The target is an OmdA domain containing protein from Mycobacteriaceae.

Target sequence: MTEREVLDVRAPEHWEQWLEANHDTASDVWVRLFNKAAGDVPLGYGEAVEIALCFGWIDSLARGYDEVSRIQRFSPRTPKSAWSKSNVDRVTRLIESGRMRPQGLRHVDAAKAEGRWPPIQADGGTP

Starting antibody Fv, numbered sequentially along each chain: VH: QVQLQESGPGLVKPSQTLSLTCSFSGFSASEYGVRVGWIRQPSGKGLEWLAYILSNDNKLYNPSLKSRLTISKDTSKNQVSLKITSVTAADTAVYFCANANWRMIRYWGQGTLVTVSS VL: DIQMTQSTSSLSASVGDRVTITCRASQRLGEYLAWYQQKPGKAVKLLIYYVFYLRSGVPSRFSGSGSGTDYTLTISSLQQEDFATYFCQQLKSTPTTFGQGTKLEIK

This is the structural model for those sequences.
Amino acid sequence: MTEREVLDVRAPEHWEQWLEANHDTASDVWVRLFNKAAGDVPLGYGEAVEIALCFGWIDSLARGYDEVSRIQRFSPRTPKSAWSKSNVDRVTRLIESGRMRPQGLRHVDAAKAEGRWPPIQADGGTP
Amino acid sequence: QVQLQESGPGLVKPSQTLSLTCSFSGFSASEYGVRVGWIRQPSGKGLEWLAYILSNDNKLYNPSLKSRLTISKDTSKNQVSLKITSVTAADTAVYFCANANWRMIRYWGQGTLVTVSS
Amino acid sequence: DIQMTQSTSSLSASVGDRVTITCRASQRLGEYLAWYQQKPGKAVKLLIYYVFYLRSGVPSRFSGSGSGTDYTLTISSLQQEDFATYFCQQLKSTPTTFGQGTKLEIK
């Protein structure tokens, strides 16, 4: 995949540092996530999504990368980005724990002001 | 339910090493995003951040004091310790243990006074 | 290092008063500012994070405002339990730094 920038993240702190530096200038990034075949999973999918949500970013497409990993696309939320029940639950916990950053909180505030919090769950996909 | 309790010597002589321990409950120092650390307040003065230890054992020190500070944790005992070497009267302060997420301090201990006096 | 200045070291007020406490940074902070309440013999409490957001359990009479380098904490109708020392903290850079505090006293 020579056309996509793939971020090889080996720790939650590295993903958070990248977002801190790039969340307001980058349009997206593909993050390499390791599966159980790699043995140790240094950054889990749920953990990656939680960290992204702190900065107002969200996951979308995923693709196979090699026998021990896949790549997961992350990009900034837009005003049209949906709120799944799982992401509402994650953000609720992130607010309670003090992990949310201002960028993530602005998206929650906007959804609340527009009556989209909590969302009406109509997602046909897996949560 | 989160509690932090500082323990220290009360009185330390100049040039000695000041040792502090924070015992805590209601959270794990291994949880992602959790930092445990130390803030101090000299009498009648403002707060000064000293150090954090991160969940992955990385350490952050206030650069102005870094050469004199050592922070460590014992996750099995729910304890974080701070040592300050070569103390002077300027190190007289109330010392607070802190639970933070990133830089934001969510919970503080009640503080322990340490006086440096000959 | 970012210096935080609370130019008023003490402030006298009566119950029911509207009180403002100010904090100035030597650099622009954006939203990276928090407010704390300190009472003698008690643990310091986080009141407001990221300039505007109240911590859960903090009474709604507390509010925060500001941008750039100038920030304020407001207590809309002062209560007996609000007499304390208030500190701001910048969250933008390491080392994290605090204002010197403003002591709010009974008039």
């Amino acid at each position: 995949m020579t056309e996509r920038e793939v971020l090889d993240v080996r720790a939650p702190e590295h993903w958070e540092q990248w977002l801190e530096a790039n969340h307001d200038t980058a349009s997206d990034v593909w993050v390499r996530l390791f599966n159980k075949a790699a043995g140790d999973v240094p950054l889990g999918y749920g953990e990656a999504v939680e960290i992204a949500l702190c900065f107002g970013w969200i996951d979308s497409l995923a693709r196979g990368y090699d026998e021990v990993s896949r790549i997961q696309r992350f990009s900034p939320r837009t005003p049209k980005s949906a709120w799944s029940k799982s992401n509402v639950d994650r953000v609720t916990r992130l607010i309670e724990s003090g992990r949310m950053r201002p960028q993530g909180l602005r998206h929650v505030d906007a959804a609340k002001a527009e009556g989209r919090w909590p969302p009406i769950q109509a997602d046909g996909g897996t949560p | 339910q989160v509690q932090l309790q500082e323990s220290g010597p009360g009185l330390v002589k100049p040039s000695q090493t000041l040792s502090l321990t924070c015992s805590f409950s209601g959270f794990s120092a291994s949880e992602y995003g959790v930092r445990v650390g130390w803030i101090r307040q000299p009498s009648g003065k403002g707060l000064e951040w000293l150090a954090y230890i991160l969940s992955n054992d990385n350490k952050l020190y206030n650069p102005s004091l870094k050469s004199r500070l050592t922070i460590s944790k014992d996750t099995s005992k729910n304890q974080v310790s701070l040592k300050i070497t070569s103390v002077t009267a300027a190190d007289t302060a109330v010392y607070f243990c802190a639970n933070a997420n990133w830089r934001m301090i969510r919970y503080w201990g009640q503080g322990t006074l340490v006086t440096v006096s000959s | 290092d970012i210096q935080m200045t609370q130019s008023t070291s003490s402030l006298s007020a009566s119950v029911g008063d509207r009180v403002t406490i100010t904090c100035r940074a030597s650099q622009r902070l954006g939203e990276y500012l928090a407010w704390y309440q300190q009472k003698p013999g008690k643990a310091v409490k986080l009141l407001i994070y990221y300039v505007f957001y109240l911590r859960s359990g903090v009474p709604s009479r507390f509010s925060g405002s500001g941008s750039g380098t100038d920030y304020t904490l407001t207590i809309s109708s002062l209560q007996q339990e609000d007499f304390a020392t208030y500190f701001c903290q910048q969250l933008k850079s390491t080392p994290t730094t605090f204002g010197q505090g403003t002591k709010l006293e009974i008039k």

All structures and binding outcomes here are computed predictions, untested by experiment.

## Mutant 1: VH R106L

Is binding stronger or weaker with VH R106L?

Prediction: Much stronger, and the change is kept. In CDR-H3, the arginine hydrogen-bonds to the backbone of target E96 and S97 and rests against S97. Leucine gives up those bonds and packs against S97 and G98, while VL R55 takes over bonding to the E96 backbone. A compact nonpolar side chain seems to suit this spot, although two contacts elsewhere are lost.

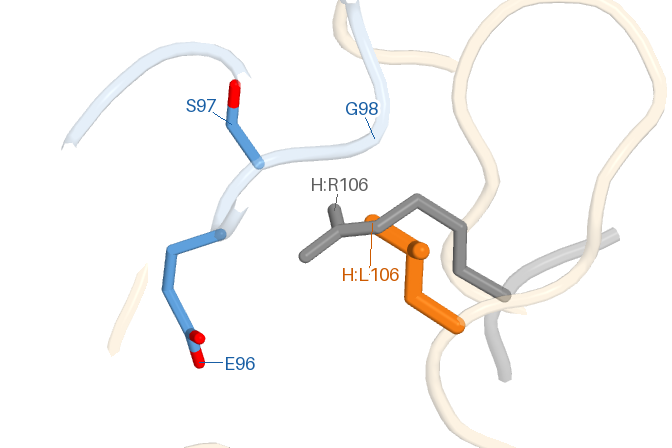
VH R106L beside target E96, S97 and G98, with the old side chain gray, the new one orange and the target blue. Only one of the repeated predictions is pictured each time, with dashes for its possible hydrogen bonds; the discussion ignores those that don't recur across predictions.

## Mutant 2: VH N101T

True or false: VH N101T makes the antibody a weaker binder.

Prediction: True, far weaker than the best design so far. The CDR-H3 asparagine lies against target loop residues G98 and R99. The threonine mutant cannot be placed reliably on the target, so its contacts offer no explanation.

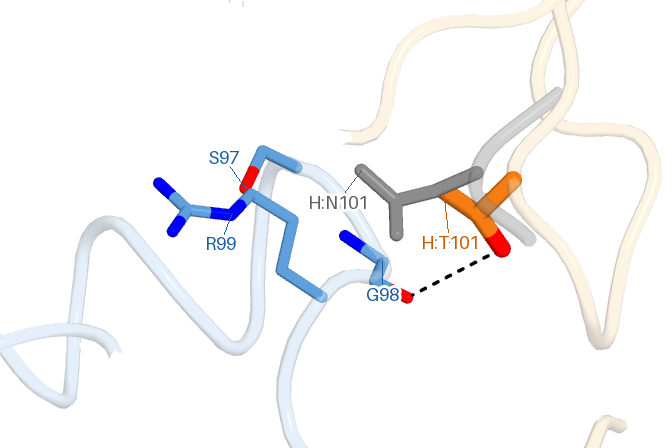
VH N101T near target S97, G98 and R99.

## Mutant 3: VH Y32N + VL Y50T

Up, down, or flat: where does binding go after VH Y32N + VL Y50T?

Prediction: Sharply down. VH Y32, in CDR-H1, touches target P12, E13, I51 and R99 and hydrogen-bonds to E16. VL Y50, in CDR-L2, covers target R101, P102 and L105 and bonds to the M100 backbone. With both rings gone, no dependable pose emerges, and the blame cannot be divided.

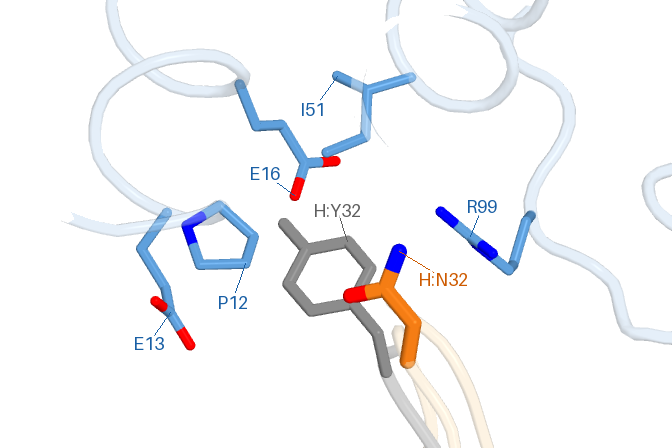
VH Y32N overlaid on the earlier pose, with target P12, E13, E16, I51 and R99.

## Mutant 4: VH N101L + VL Y32N

Does VH N101L + VL Y32N weaken the interaction?

Prediction: Yes, greatly. The pair replaces the asparagine next to target G98 and R99 and the CDR-L1 ring resting on target P102. The mutant's placement is uncertain, and either change could be responsible.

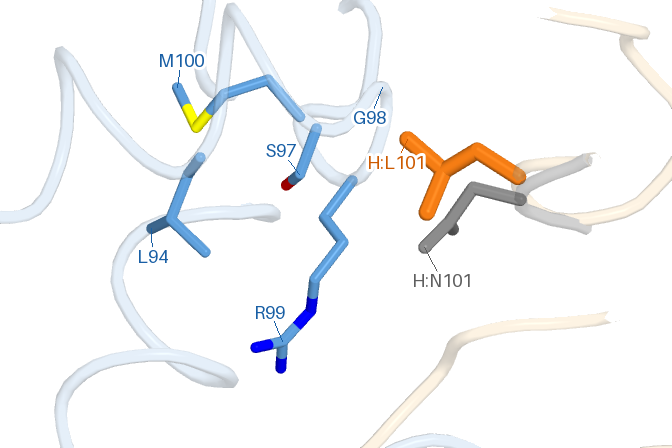
VH N101L overlaid on the earlier pose, with target L94 and S97 through M100.

## Mutant 5: VL Y50I

Which word fits binding after VL Y50I: stronger or weaker?

Prediction: Much weaker, with no trustworthy pose. Isoleucine is hydrophobic, but it has neither tyrosine's flat ring nor a side-chain donor for the backbone of target M100. Hydrophobicity alone is apparently not enough here.

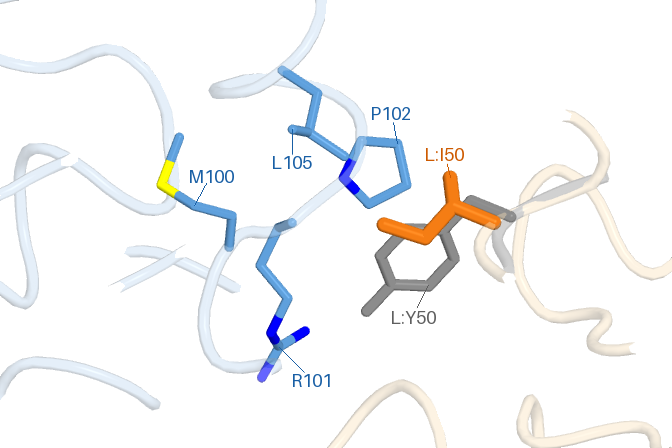
VL Y50I overlaid on the earlier pose, with target M100, R101, P102 and L105.

## Mutant 6: VL Y53R

True or false: VL Y53R weakens binding.

Prediction: False, binding strengthens, and this becomes the best design so far. The CDR-L2 tyrosine touches target L105 and D109, hydrogen-bonding to the latter. Arginine keeps the L105 contact and forms a salt bridge with D109. That charge pairing probably outweighs the loss of the bond between VL R55 and target E96.

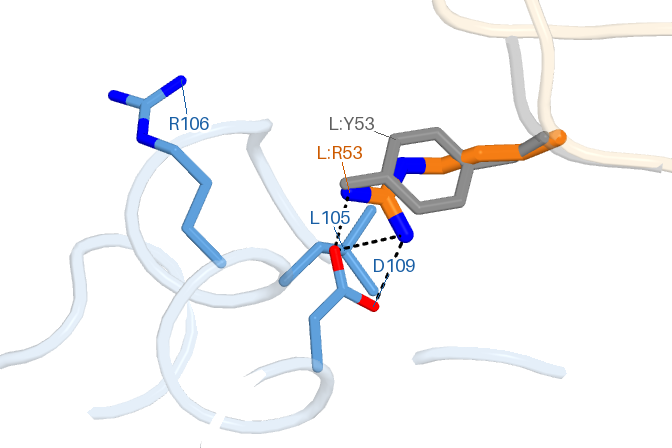
VL Y53R beside target L105, R106 and D109.

## Mutant 7: VL R53W

Is binding up, down, or flat after VL R53W?

Prediction: Far down. Tryptophan cannot keep the salt bridge to target D109, and its bulk may fit poorly beside target L105. The modelled complex is too uncertain to confirm this.

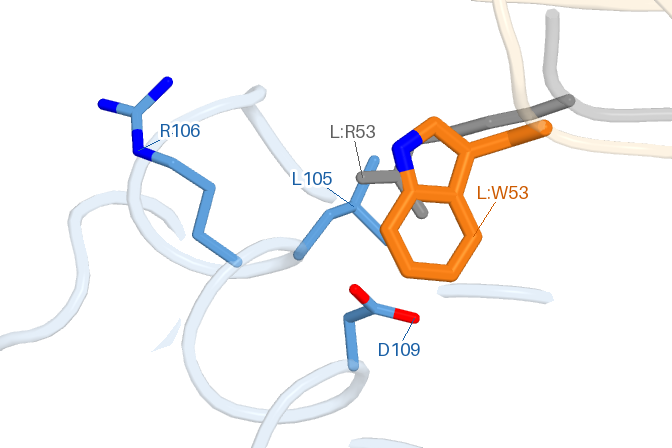
VL R53W beside target L105, R106 and D109.

## Mutant 8: VH R103N

Does VH R103N weaken the interaction?

Prediction: No, it is essentially unaffected. Neither residue makes steady contact with the target from this CDR-H3 position. Neighboring VH W102 loses its contact with target R101 at little apparent cost. The change is not kept.

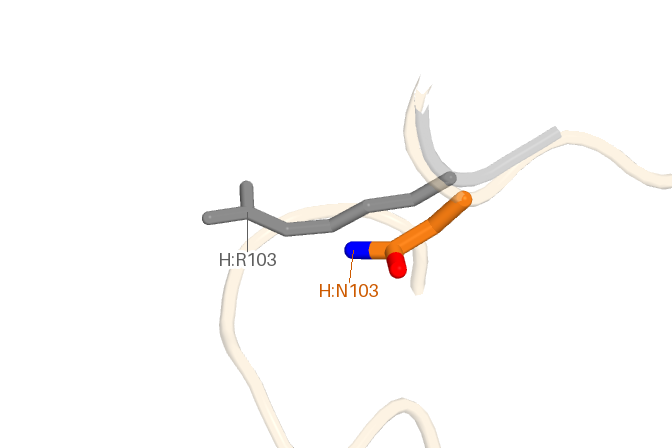
VH R103N, with no target residue close enough to draw.

## Mutant 9: VL Y50I

With VL R53 now in place, does VL Y50I make binding stronger or weaker?

Prediction: Much weaker again, with no reliable placement. The salt bridge at VL 53 does not appear to make up for losing the tyrosine that bonds to target M100 and covers R101, P102 and L105.

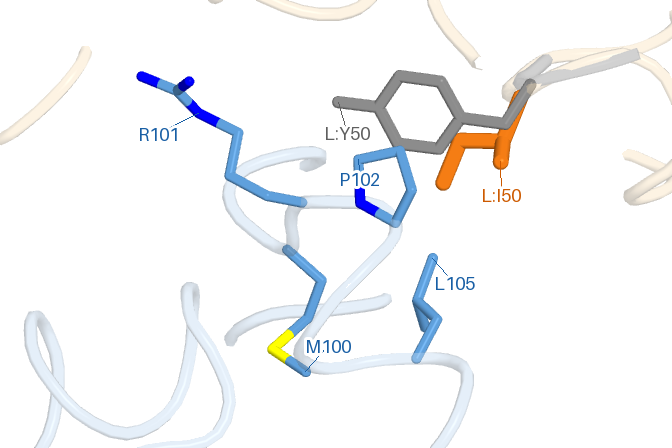
VL Y50I overlaid on the earlier pose, near target M100, R101, P102 and L105.

## Mutant 10: VL Y50W

True or false: VL Y50W makes a weaker binder.

Prediction: True, though the drop is smaller than with isoleucine. Tryptophan retains the backbone bond to target M100 and the P102 contact, but loses R101 and L105. VH N101, VH W102 and VL Y32 also lose contacts, suggesting that the larger ring unsettles the surrounding fit.

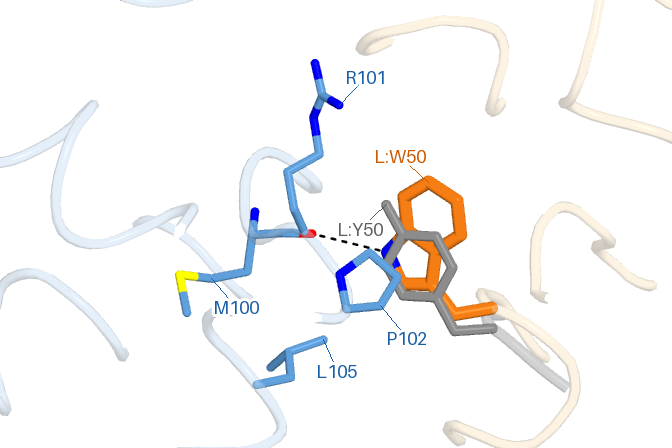
VL Y50W beside target M100, R101, P102 and L105.

## Mutant 11: VH W102F + VH M104R

Up, down, or flat: binding after VH W102F + VH M104R?

Prediction: Steeply down. In CDR-H3, phenylalanine still meets target R101, and arginine packs against target G98, which methionine only grazed. These contacts don't explain the loss. Extra positive charge near target R99 and R101 might hurt, but neither change is tested alone.

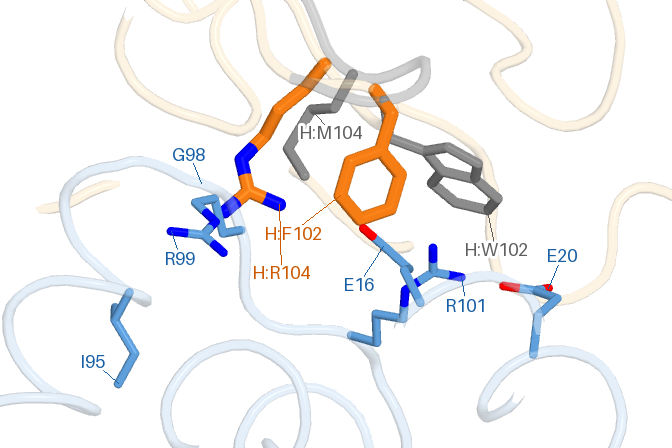
VH W102F + VH M104R with target E16, E20, I95, G98, R99 and R101.

## Mutant 12: VH Y32N

Does VH Y32N alone weaken the interaction?

Prediction: Yes, it does. Asparagine touches and hydrogen-bonds to target E47, but gives up tyrosine's bond to E16 and its packing across P12, E13, I51 and R99. A small polar contact seems a poor trade for that broad coverage.

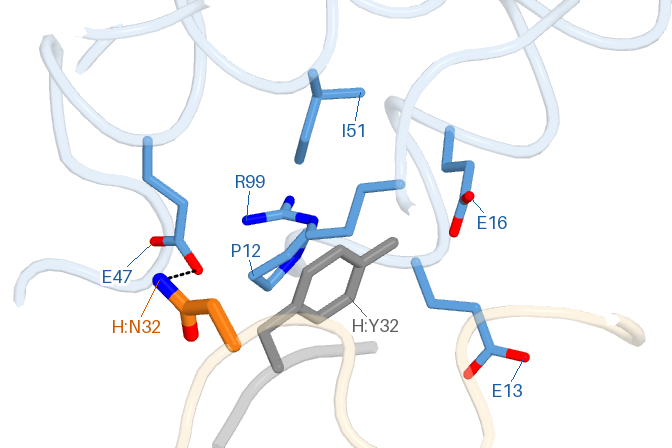
VH Y32N among target P12, E13, E16, E47, I51 and R99.

## Mutant 13: VH L106N

Pick the word for binding after VH L106N: stronger or weaker?

Prediction: Weaker. Leucine's packing against target S97 gives way to a hydrogen bond with that residue's backbone. Arginine also bonded to the backbone and also trailed leucine, so nonpolar contact probably matters more here.

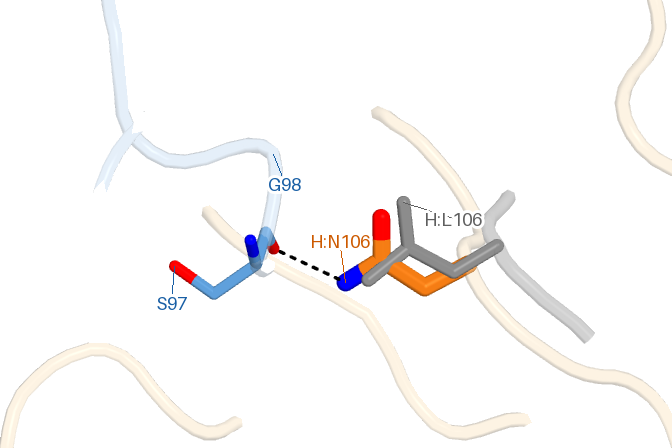
VH L106N beside target S97 and G98.

## Mutant 14: VL Y50V + VL R53W

True or false: VL Y50V + VL R53W weakens binding.

Prediction: True, by a wide margin, and the pose is unresolved. The pair removes the side chains that bond to target M100 and D109. VL R53W was already very costly alone, so valine's share is unknown.

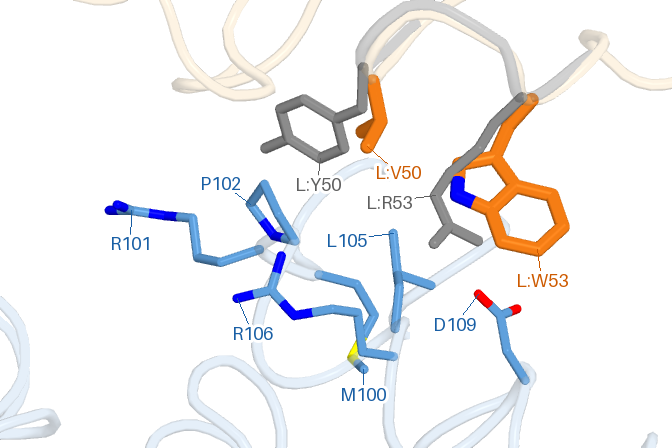
VL Y50V + VL R53W overlaid on the earlier pose, with target M100 through P102, L105, R106 and D109.

## Mutant 15: VL E31K

Does binding go up, go down, or stay flat after VL E31K?

Prediction: It goes far down, leaving no convincing pose. The CDR-L1 glutamate touches target P102 and forms a salt bridge with target R106. Lysine reverses the charge, likely turning attraction into repulsion.

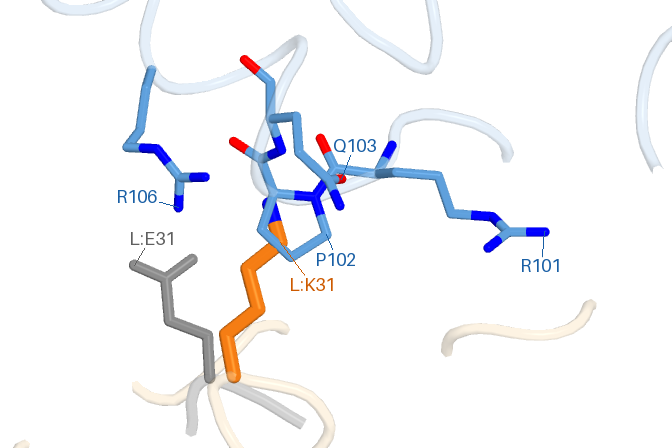
VL E31K overlaid on the earlier pose, with target R101, P102, Q103 and R106.

## Mutant 16: VH N101T + VH W102H

Does VH N101T + VH W102H weaken the interaction?

Prediction: No, it tightens, and both changes are kept. In the best design so far, VH N101 bonds to the backbone of target S97 and touches G98 and R99. Threonine concentrates on G98, packing against it and bonding to its backbone, while histidine only brushes target R101, where tryptophan had packed.

Elsewhere, VL R55 regains its bond to target E96, VH Y32 trades packing on target R99 for E16, and VH R103 approaches the like-charged target R101. VH N101T fared badly alone, before VL Y53R was added, so its effect seems to depend on context, and neither change can claim the gain by itself.

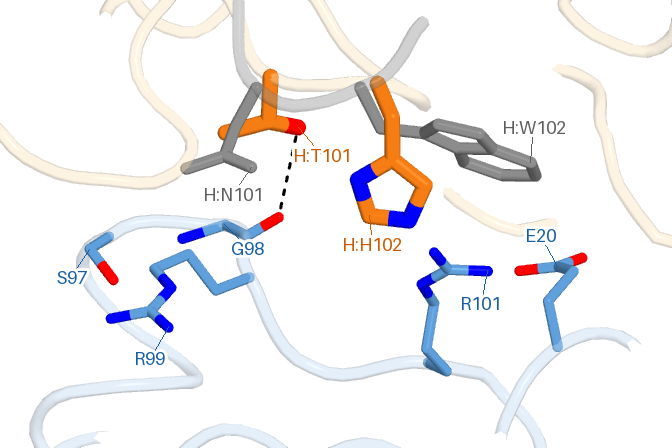
VH N101T + VH W102H with target E20, S97, G98, R99 and R101.

## What this target wants

The best design overall is mutant 16, which carries VH N101T + VH W102H + VH R106L + VL Y53R. It has a confidently modelled interface and is predicted to bind far better than the start.

Final sequence: VH: QVQLQESGPGLVKPSQTLSLTCSFSGFSASEYGVRVGWIRQPSGKGLEWLAYILSNDNKLYNPSLKSRLTISKDTSKNQVSLKITSVTAADTAVYFCANATHRMILYWGQGTLVTVSS VL: DIQMTQSTSSLSASVGDRVTITCRASQRLGEYLAWYQQKPGKAVKLLIYYVFRLRSGVPSRFSGSGSGTDYTLTISSLQQEDFATYFCQQLKSTPTTFGQGTKLEIK

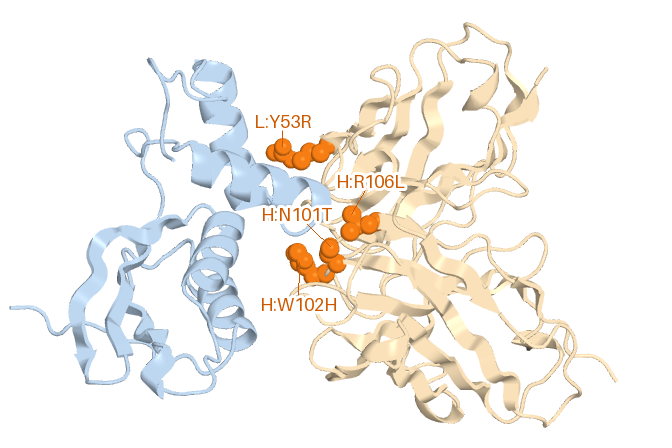
The final complex, with the target pale blue, the binder pale orange and side chains that differ from the start as orange spheres.

The predictions favor tyrosines that both pack and hydrogen-bond: VL Y50 against target M100, R101, P102 and L105, and VH Y32 against target P12, E13, E16 and I51. They also favor complementary charges, with VL E31 facing target R106 and VL R53 facing target D109. VL R55 pairs with target E96 in the final model, though it was never varied.

In CDR-H3, they favor nonpolar leucine at VH 106 beside target S97, and threonine with histidine at VH 101 and 102, taken together. They argue against replacing either tyrosine, and against lysine at VL 31, tryptophan at VL 53, polar residues at VH 106 and the VH W102F + VH M104R pair.